Interface mutations in a nanobody designed against a FeoA domain protein

The starting design was a 123-residue nanobody (VHH) that sat against its target, a FeoA domain protein from Bacillota, through its CDR2 and CDR3 loops. All structures and outcomes described here were computed from models of the interface rather than measured.

Target sequence: MKLSEAKAGDCGVVQTVSGSHHLISRLIGIGIVEGSRIQVVQNQKNQPVLFYCRESIIALSKQDCEGIEIEGGRA

Starting nanobody sequence: EVQLLESGGGEVQPGGSLRLSCAASGFTFSDYGMSWYRQAPGKQREWVSIIMTGGSTGYAESVKGRFTISRDNAKNTLYLQMSSLRAEDTAVYYCARGDGGIIIIQGHRPQYWGQGTLVTVKP

Modelled complex:
């Protein structure tokens, strides 16, 4: 599923990352790549998505989260 | 060179209001997400609020409904409107620049932040 559609508490493993070269390069630099495990902290209407990855909490716009596919079960 | 200069801090009574400003220079302000952090004496720096390049906002639970983040891209200025202030809001408030459209709320310290402005809520 797309990260933009995930709910608070959902866990997943990143399957694909797409978007502008600049966005992809920045995500790679903070360790968000295929195989990264993430947990959604907050995804409220009209607000950025907050998610946990590699000991960091990261905010990303919903539009940018459209380019991130995750797959996996709930913890 | 990136510079961030906070202002607007001061002393206020409980229930009062303050508006903080952050003047930004040395970068294209509209291309970056921005955030406010605060640090009370003897405590770790904590996230307060974020505003993304597209204008969407987020708030820490402790300030939701009381604080409003905004930006004026024409003036290269970030704002934090604080209302219903409480003693626990006493802290030095810092403005910080994100990494393009990405904001790291917790984890690595922001690479670019200002010197801070003190807010004191008197008993």
């Amino acid at each position: 599923m797309k990260l933009s559609e995930a709910k608070a508490g959902d866990c997943g493993v990143v399957q694909t990352v797409s978007g502008s070269h600049h966005l992809i390069s920045r995500l790679i630099g903070i360790g968000i790549v295929e195989g990264s495990r993430i947990q959604v902290v907050q995804n409220q209407k009209n607000q950025p998505v907050l998610f946990y990855c590699r000991e960091s909490i990261i905010a990303l716009s919903k539009q940018d989260c459209e380019g991130i596919e995750i797959e996996g079960g709930r913890a | 060179e990136v510079q961030l200069l906070e202002s607007g801090g001061g002393e206020v009574q409980p229930g009062g209001s303050l508006r903080l400003s952050c003047a930004a220079s040395g970068f294209t302000f509209s291309d970056y997400g921005m955030s406010w952090y605060r640090q009370a004496p003897g405590k770790q720096r904590e996230w307060v609020s974020i505003i993304m390049t597209g204008g969407s906002t987020g708030y820490a639970e402790s300030v939701k409904g009381r604080f409003t983040i905004s930006r004026d891209n024409a003036k290269n200025t970030l704002y934090l409107q604080m209302s219903s202030l409480r003693a626990e809001d006493t802290a030095v408030y810092y403005c910080a620049r994100g990494d393009g459209g990405i904001i790291i709320i917790q984890g690595h310290r922001p690479q670019y932040w200002g010197q801070g402005t003190l807010v004191t809520v008197k008993p």

Residues are numbered sequentially along each chain, without an antibody numbering scheme. CDR3 lay along a target strand, with backbone hydrogen bonds from binder Ile103 to target Ala59 and from binder Ile105 and Gln106 to target Ile57. Ile105 also packed against target Leu50, Ile57 and Ala59. On a helical part of the target, Leu23, Arg26, Leu27 and Ile30 received binder Ile102, and Arg26 formed a salt bridge with binder Asp99. From CDR2, Met52 rested on target Pro48, Ala59 and Leu60. Each variant was made from, and compared with, the best design up to that point, called the template.

The combination of Asp31Ser, Thr53Ser, Ile103Val and Gln106Asp was predicted to be deleterious. Binder Asp31 and Thr53 had made no consistent contact with the target, whereas Ile103 and Gln106 had bonded to its strand. The variant could not be placed reliably, so the loss could not be traced to one mutation.

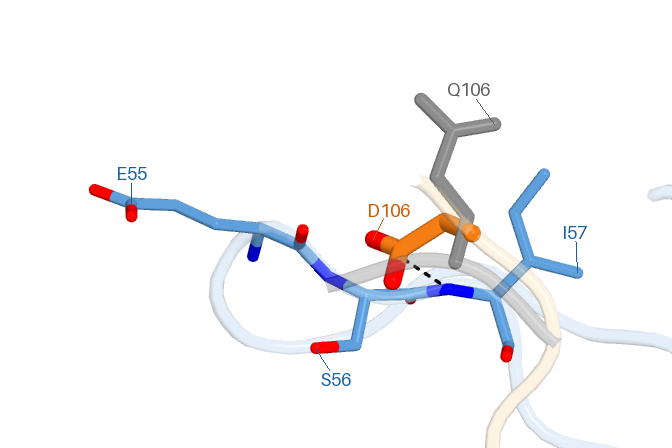
Gln106Asp beside target Glu55, Ser56 and Ile57, with the old side chain in gray, the new one in orange and target residues in blue. In every panel, a dashed line is a polar contact in that particular model; a bond that most other predictions lack is treated as absent in the text.

His108Pro gave a better predicted binder. The CDR3 histidine had only grazed target Ser56, while proline packed against Glu55 in a target loop. Proline also restricts the backbone and may have steadied CDR3 just beyond its strand pairing. This variant became the template.

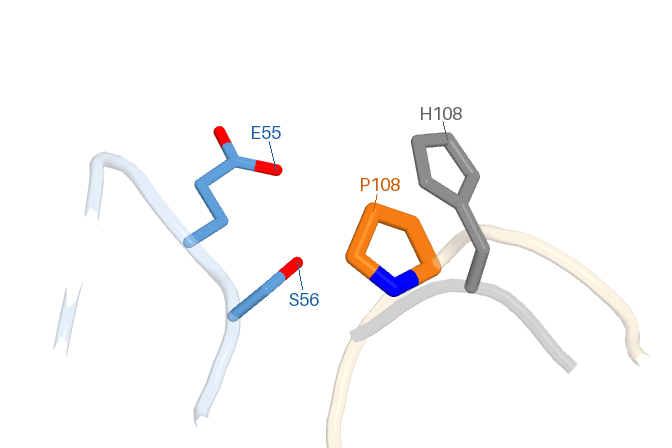
His108Pro with target Glu55 and Ser56.

Together, Met52Phe, Gly100Asp, Ile105Leu and Gln106Asp were predicted to be strongly deleterious. They altered the CDR2 residue lying over target Pro48, Ala59 and Leu60, a glycine near target Arg26, and both partners of target Ile57. No dependable binding arrangement emerged, leaving their individual effects unresolved.

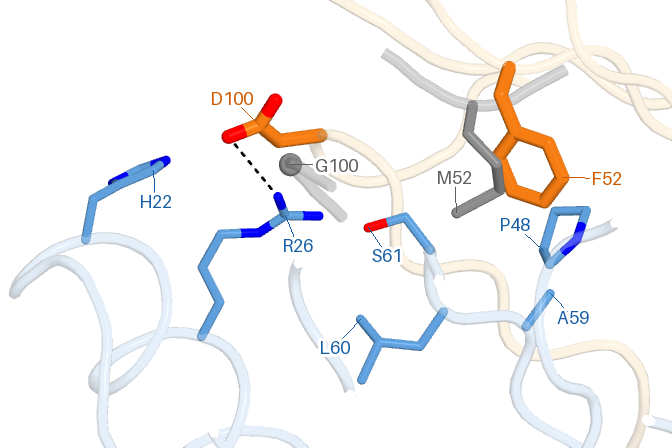
Met52Phe and Gly100Asp with target His22, Arg26, Pro48, Ala59, Leu60 and Ser61.

The Ile105Tyr variant was a poorer predicted binder. Isoleucine had fitted against the nonpolar side chains of target Leu50, Ile57 and Ala59. A larger ring with a polar tip may suit that surface less well, although the variant's position was too uncertain to show this.

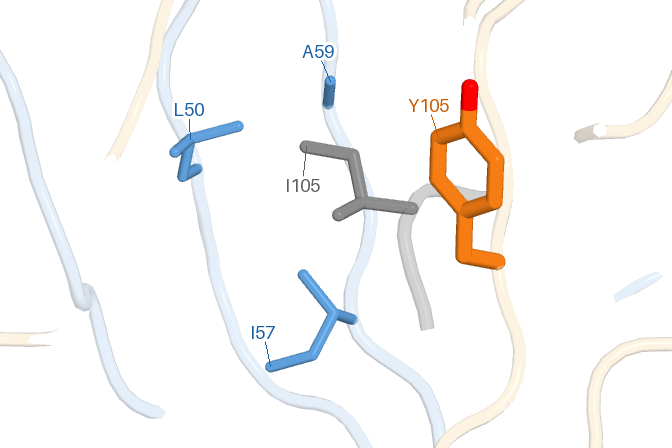
Ile105Tyr with target Leu50, Ile57 and Ala59.

Asp99Ile was predicted to be beneficial and was carried forward. In CDR3, the aspartate's salt bridge to target Arg26 gave way to isoleucine packing against the same residue. Arginine has a nonpolar stretch beneath its charged tip, and covering it may have been worth more than an ion pair that must compete with water.

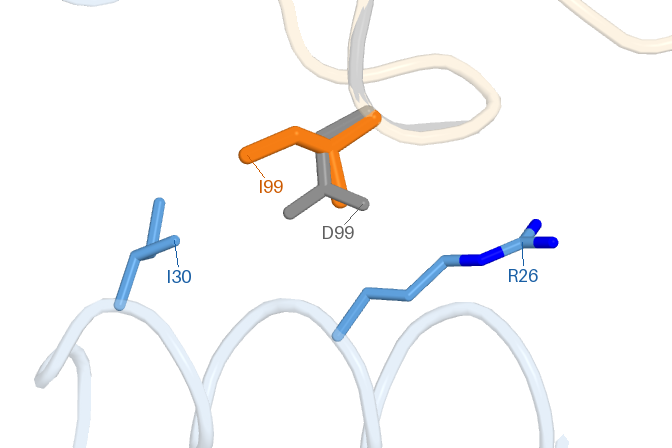
Asp99Ile with target Arg26 and Ile30.

Ile102Pro produced a much poorer predicted binder. Isoleucine had engaged Leu23, Arg26, Leu27 and Ile30 on the target helix, but proline made no lasting contact. The nanobody shifted, bringing its Trp47 against target Val41 and Ile57 and breaking the bond from its Ile103 to target Ala59. Proline probably both removed a hydrophobic anchor and distorted the loop.

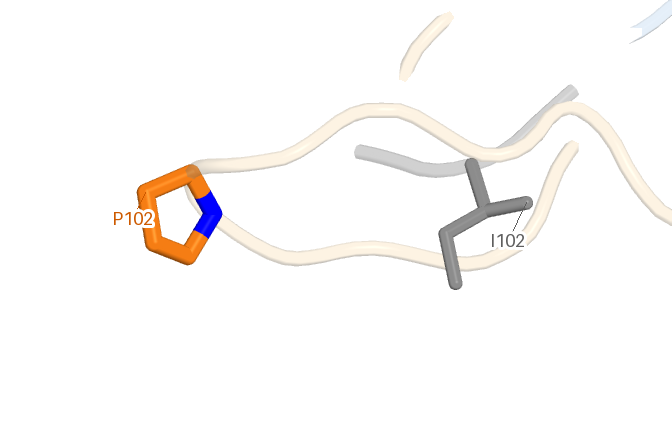
Ile102Pro, with the earlier binder superimposed on the new pose and no target residue near enough to draw.

In CDR2, Thr57Asn was predicted to be neutral, and the template was retained. Both side chains only brushed target Gln47 and Pro48, consistent with a peripheral position where one small polar residue can replace another.

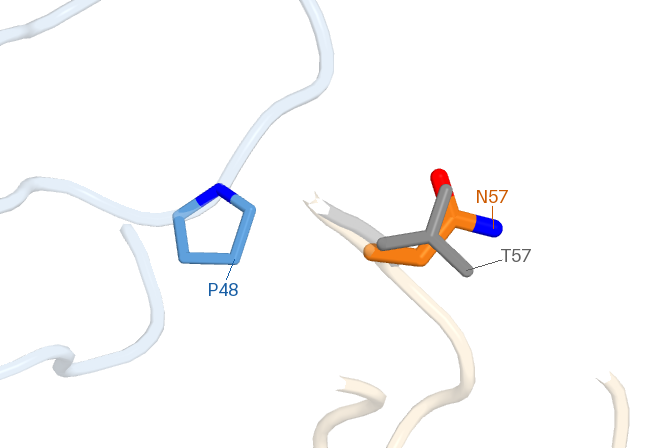
Thr57Asn with target Pro48.

A variant carrying Ile50Leu, Met52Tyr, Gln106Ser and Arg109Ser was a far poorer predicted binder. Binder Leu50 still met target Pro48, and Tyr52 kept the methionine's contacts while adding hydrogen bonds to the backbone of target Ala59, Leu60 and Ser61. However, Ser106 held target Ile57 by the backbone alone, and Ser109 lost the arginine's bond to target Gly29 and most of its contact with Ile30. The added hydrogen bonds did not rescue the set, and no single mutation could be blamed.

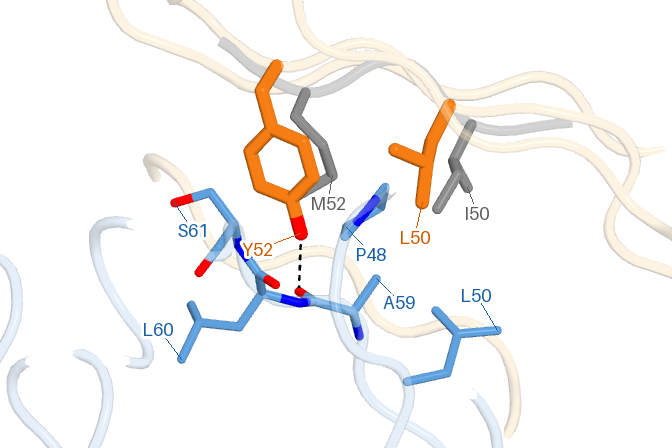
Met52Tyr and Ile50Leu with target Pro48, Leu50, Ala59, Leu60 and Ser61.

The set Met52Phe, Gly100Glu, Ile104Pro and Gly107Lys was predicted to be highly deleterious. Of the residues replaced, only Met52 had packed firmly on the target. Proline lacks a backbone NH and might have disturbed the strand-pairing segment of CDR3, but without a trustworthy model of the complex this remained conjecture.

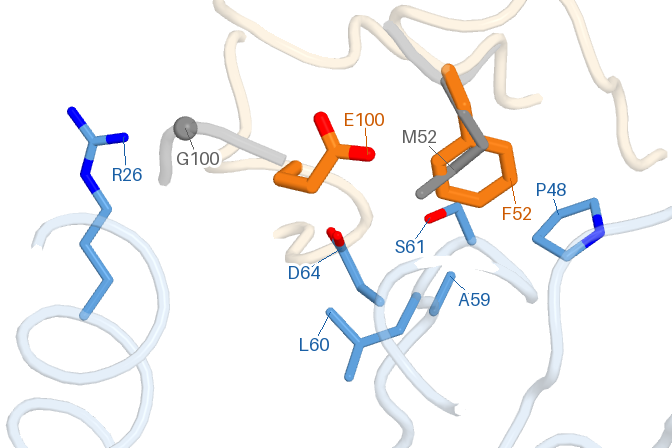
Met52Phe and Gly100Glu, superimposed on the earlier design's pose, with target Arg26, Pro48, Ala59, Leu60, Ser61 and Asp64.

With Gly100Tyr, the nanobody became a poorer predicted binder. Tyrosine packed against target Arg26, which glycine had scarcely reached, but binder Ile99 lost its contact with that arginine and Ile102 lost target Leu23. The new contact appeared to come at its neighbours' expense.

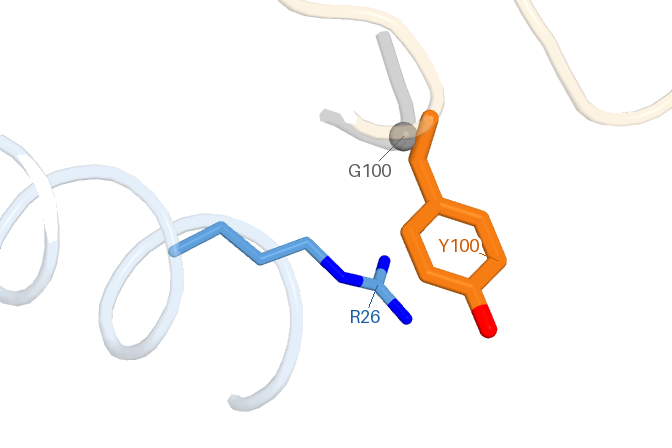
Gly100Tyr with target Arg26.

Ser56Leu was predicted to be strongly deleterious. The CDR2 serine had rested on target Pro48, and leucine extended that contact to Asn46 and Gln47. The contacts did not explain so large a loss, though leucine may have screened these polar loop residues from water without offering them hydrogen bonds.

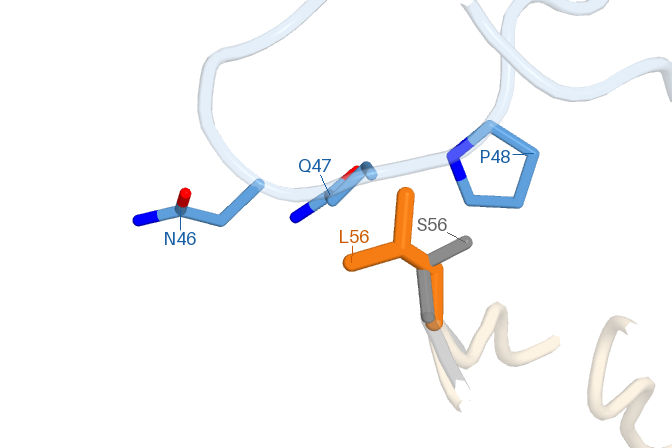
Binder mutation Ser56Leu with target Asn46, Gln47 and Pro48.

Ile103Asn made for a much poorer predicted binder. The backbone bond to target Ala59 was lost and the nanobody moved, setting its Trp47 against target Val41, Tyr52 and Ile57 while its Met52, Ile99 and Ile102 all gave up contacts. A beta-branched side chain favors an extended backbone, so isoleucine may have maintained the shape needed for strand pairing, which asparagine supports less well.

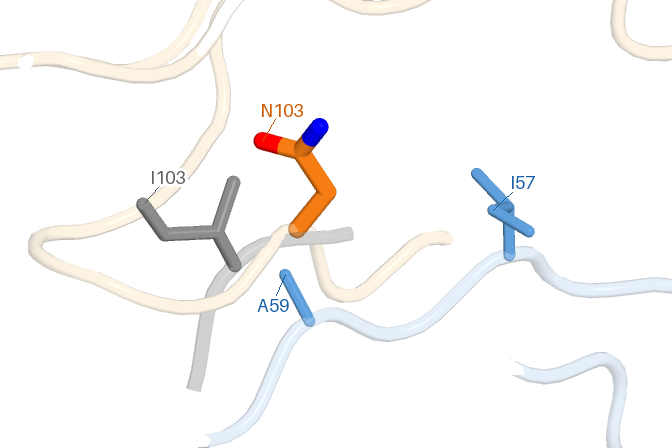
Ile103Asn with target Ile57 and Ala59.

Gly100Phe was predicted to be deleterious. Like tyrosine, phenylalanine gained packing on target Arg26 while binder Ile102 parted from target Leu23. The agreement suggested that the difficulty lay in the ring's bulk or the loss of glycine's flexibility, rather than in the tyrosine hydroxyl.

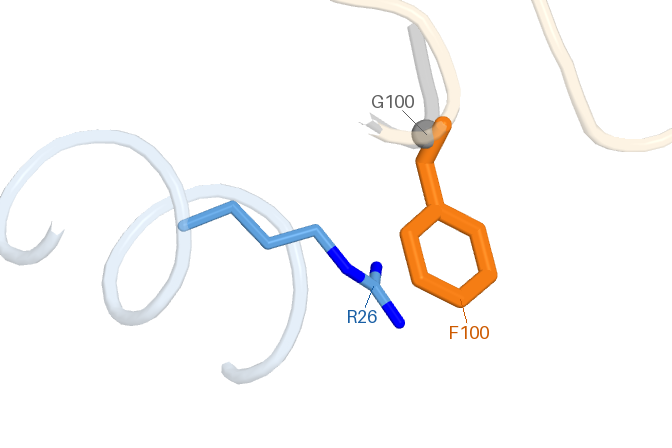
Gly100Phe with target Arg26.

The Ile104Phe variant was a far poorer predicted binder. Isoleucine had lightly touched target Ile30, Ser56 and Ile57, whereas phenylalanine pressed against Ile30, Ser56 and Ile58, and binder Ile102 again lost target Leu23. The ring may have acted as a wedge between the target's helix and strand, unsettling the rest of CDR3.

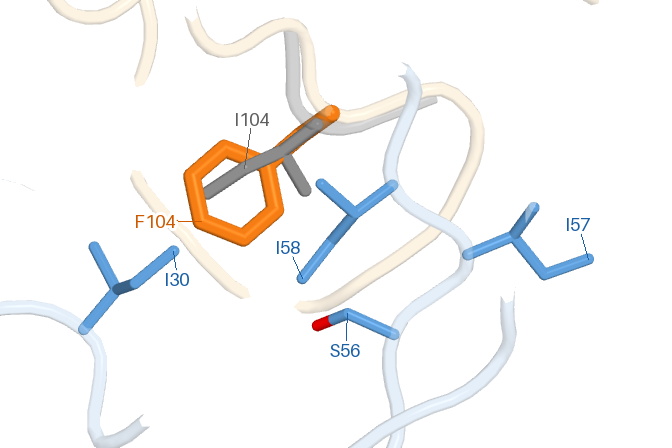
Ile104Phe with target Ile30, Ser56, Ile57 and Ile58.

Arg109Ile yielded a better predicted binder, which became the template. Isoleucine gave up the arginine's hydrogen bond to the backbone of target Gly29 but kept the packing on Ile30. Elsewhere, binder Pro108 regained its packing on target Glu55, and Ile105 lost target Leu50. A compact nonpolar side chain plausibly matched target Ile30 better than a long, flexible, charged one.

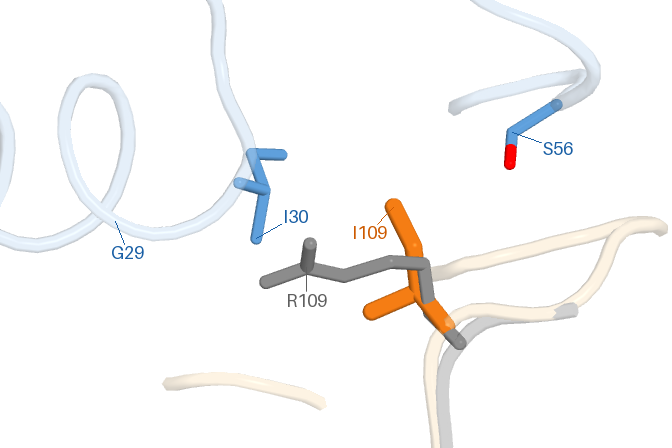
Arg109Ile with target Gly29, Ile30 and Ser56.

At the same position, Ile109Glu was predicted to be deleterious. Glutamate held no stable contact with the target, so the packing on Ile30 disappeared. Binder Ile105 recovered target Leu50, but binder Ser56 lost target Pro48. The result again pointed to a preference for a nonpolar partner beside target Ile30.

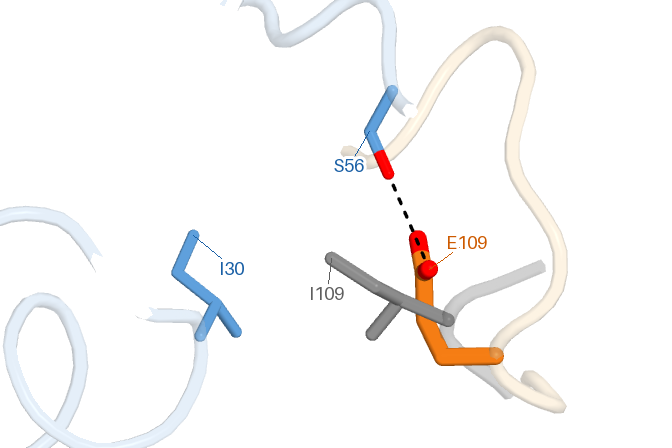
Ile109Glu with target Ile30 and Ser56.

Combining Gly100Arg, Ile102Pro, Ile103Ala and Pro108Ala gave a much poorer predicted binder. The replaced residues had contacted the target's helix, strand and Glu55, and the variant found no well-defined placement. Ile102Pro had been very unfavorable alone and may have been enough to account for the result.

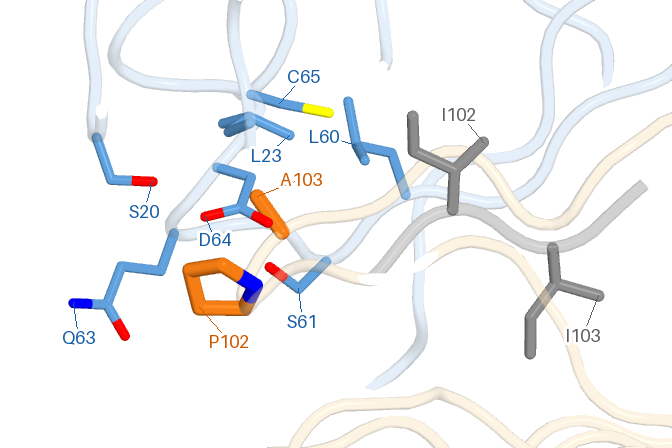
Ile102Pro and Ile103Ala, superimposed on the earlier design's pose, with target residues including Leu23, Leu60, Ser61 and Asp64.

Thr53Ser, Gly58Ser, Ile103Val and Ile105Leu were jointly predicted to be beneficial, and all four entered the template. Binder Ser58 formed a hydrogen bond to target Gln42 and packed on Pro48, which glycine had only skimmed. Leu105 reached target Leu50 in place of Ala59 and kept its backbone bond to Ile57. Val103, still beta-branched, preserved the bond to target Ala59, while position 53 remained without steady contact. Binder Ile50 and Ser56 lost their packing on target Pro48. The new contacts at 58 and 105 were plausible contributors, but neither was tested alone. Thr53Ser, Ile103Val and Ile105Leu had each appeared in an unfavorable set that included Gln106Asp, showing that a set's outcome need not apply to each member.

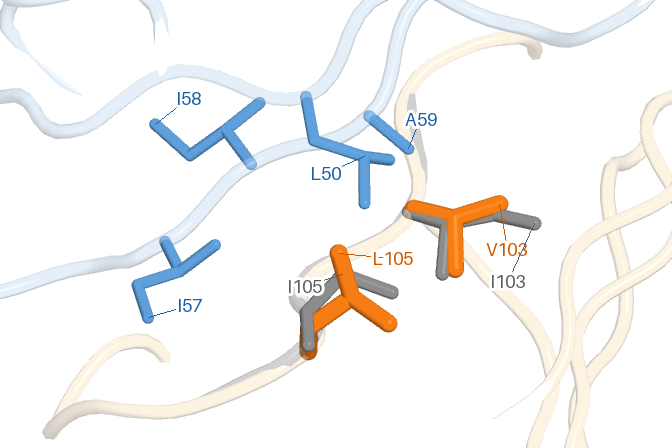
Ile105Leu and Ile103Val with target Leu50, Ile57, Ile58 and Ala59.

Leu105Tyr was predicted to be strongly deleterious. Tyrosine retained the backbone bond and packing with target Ile57 but lost the contact with Leu50. Tyrosine had thus fared worse than both isoleucine and leucine here, suggesting that this patch suits a medium-sized aliphatic side chain.

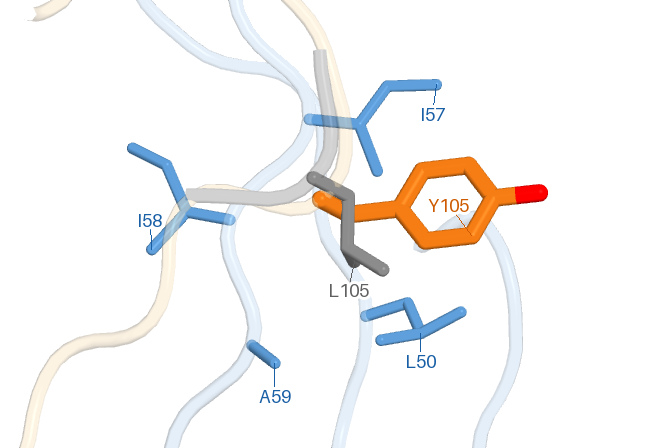
Leu105Tyr with target Leu50, Ile57, Ile58 and Ala59.

The best design overall carried Thr53Ser, Gly58Ser, Asp99Ile, Ile103Val, Ile105Leu, His108Pro and Arg109Ile. It was a far better predicted binder than the starting design, and its interface was modelled with confidence.

Final nanobody sequence: EVQLLESGGGEVQPGGSLRLSCAASGFTFSDYGMSWYRQAPGKQREWVSIIMSGGSTSYAESVKGRFTISRDNAKNTLYLQMSSLRAEDTAVYYCARGIGGIVILQGPIPQYWGQGTLVTVKP

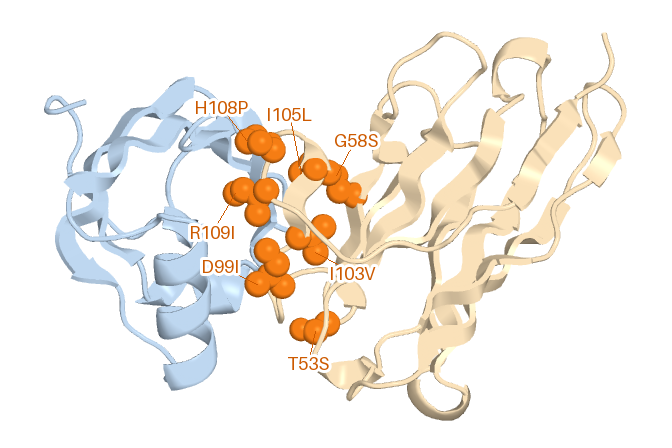
The whole final complex, with the target in pale blue, the binder in pale orange and side chains that differ from the start as orange spheres.

Against this target, the predictions favored a CDR3 that paired with the target strand, through backbone bonds from binder position 103 to target Ala59 and from 105 and 106 to target Ile57. That arrangement went with beta-branched valine or isoleucine at 103, leucine or isoleucine at 105 toward target Leu50 and Ile57, and glutamine retained at 106. The target helix was best served by aliphatic side chains: binder Ile99 on target Arg26, Ile102 among target Arg26, Leu27 and Ile30, and Ile109 on target Ile30. Proline was preferred at binder position 108, beside target Glu55. In CDR2, the favored design kept Met52 over target Pro48, Ala59 and Leu60, and presented small polar serines at 56 and 58 to target Gln47 and Gln42, respectively. In CDR1, Tyr32 added a hydrogen bond to target Arg26.

The predictions disfavored aromatic rings at binder positions 100, 104 and 105, proline at 102, asparagine at 103, leucine at 56 and charged residues at 109. Larger side chains often touched more of the target yet gave poorer predicted binders. The models instead favored moderately sized nonpolar side chains that fitted the target's hydrophobic surfaces and left the backbone pairing intact.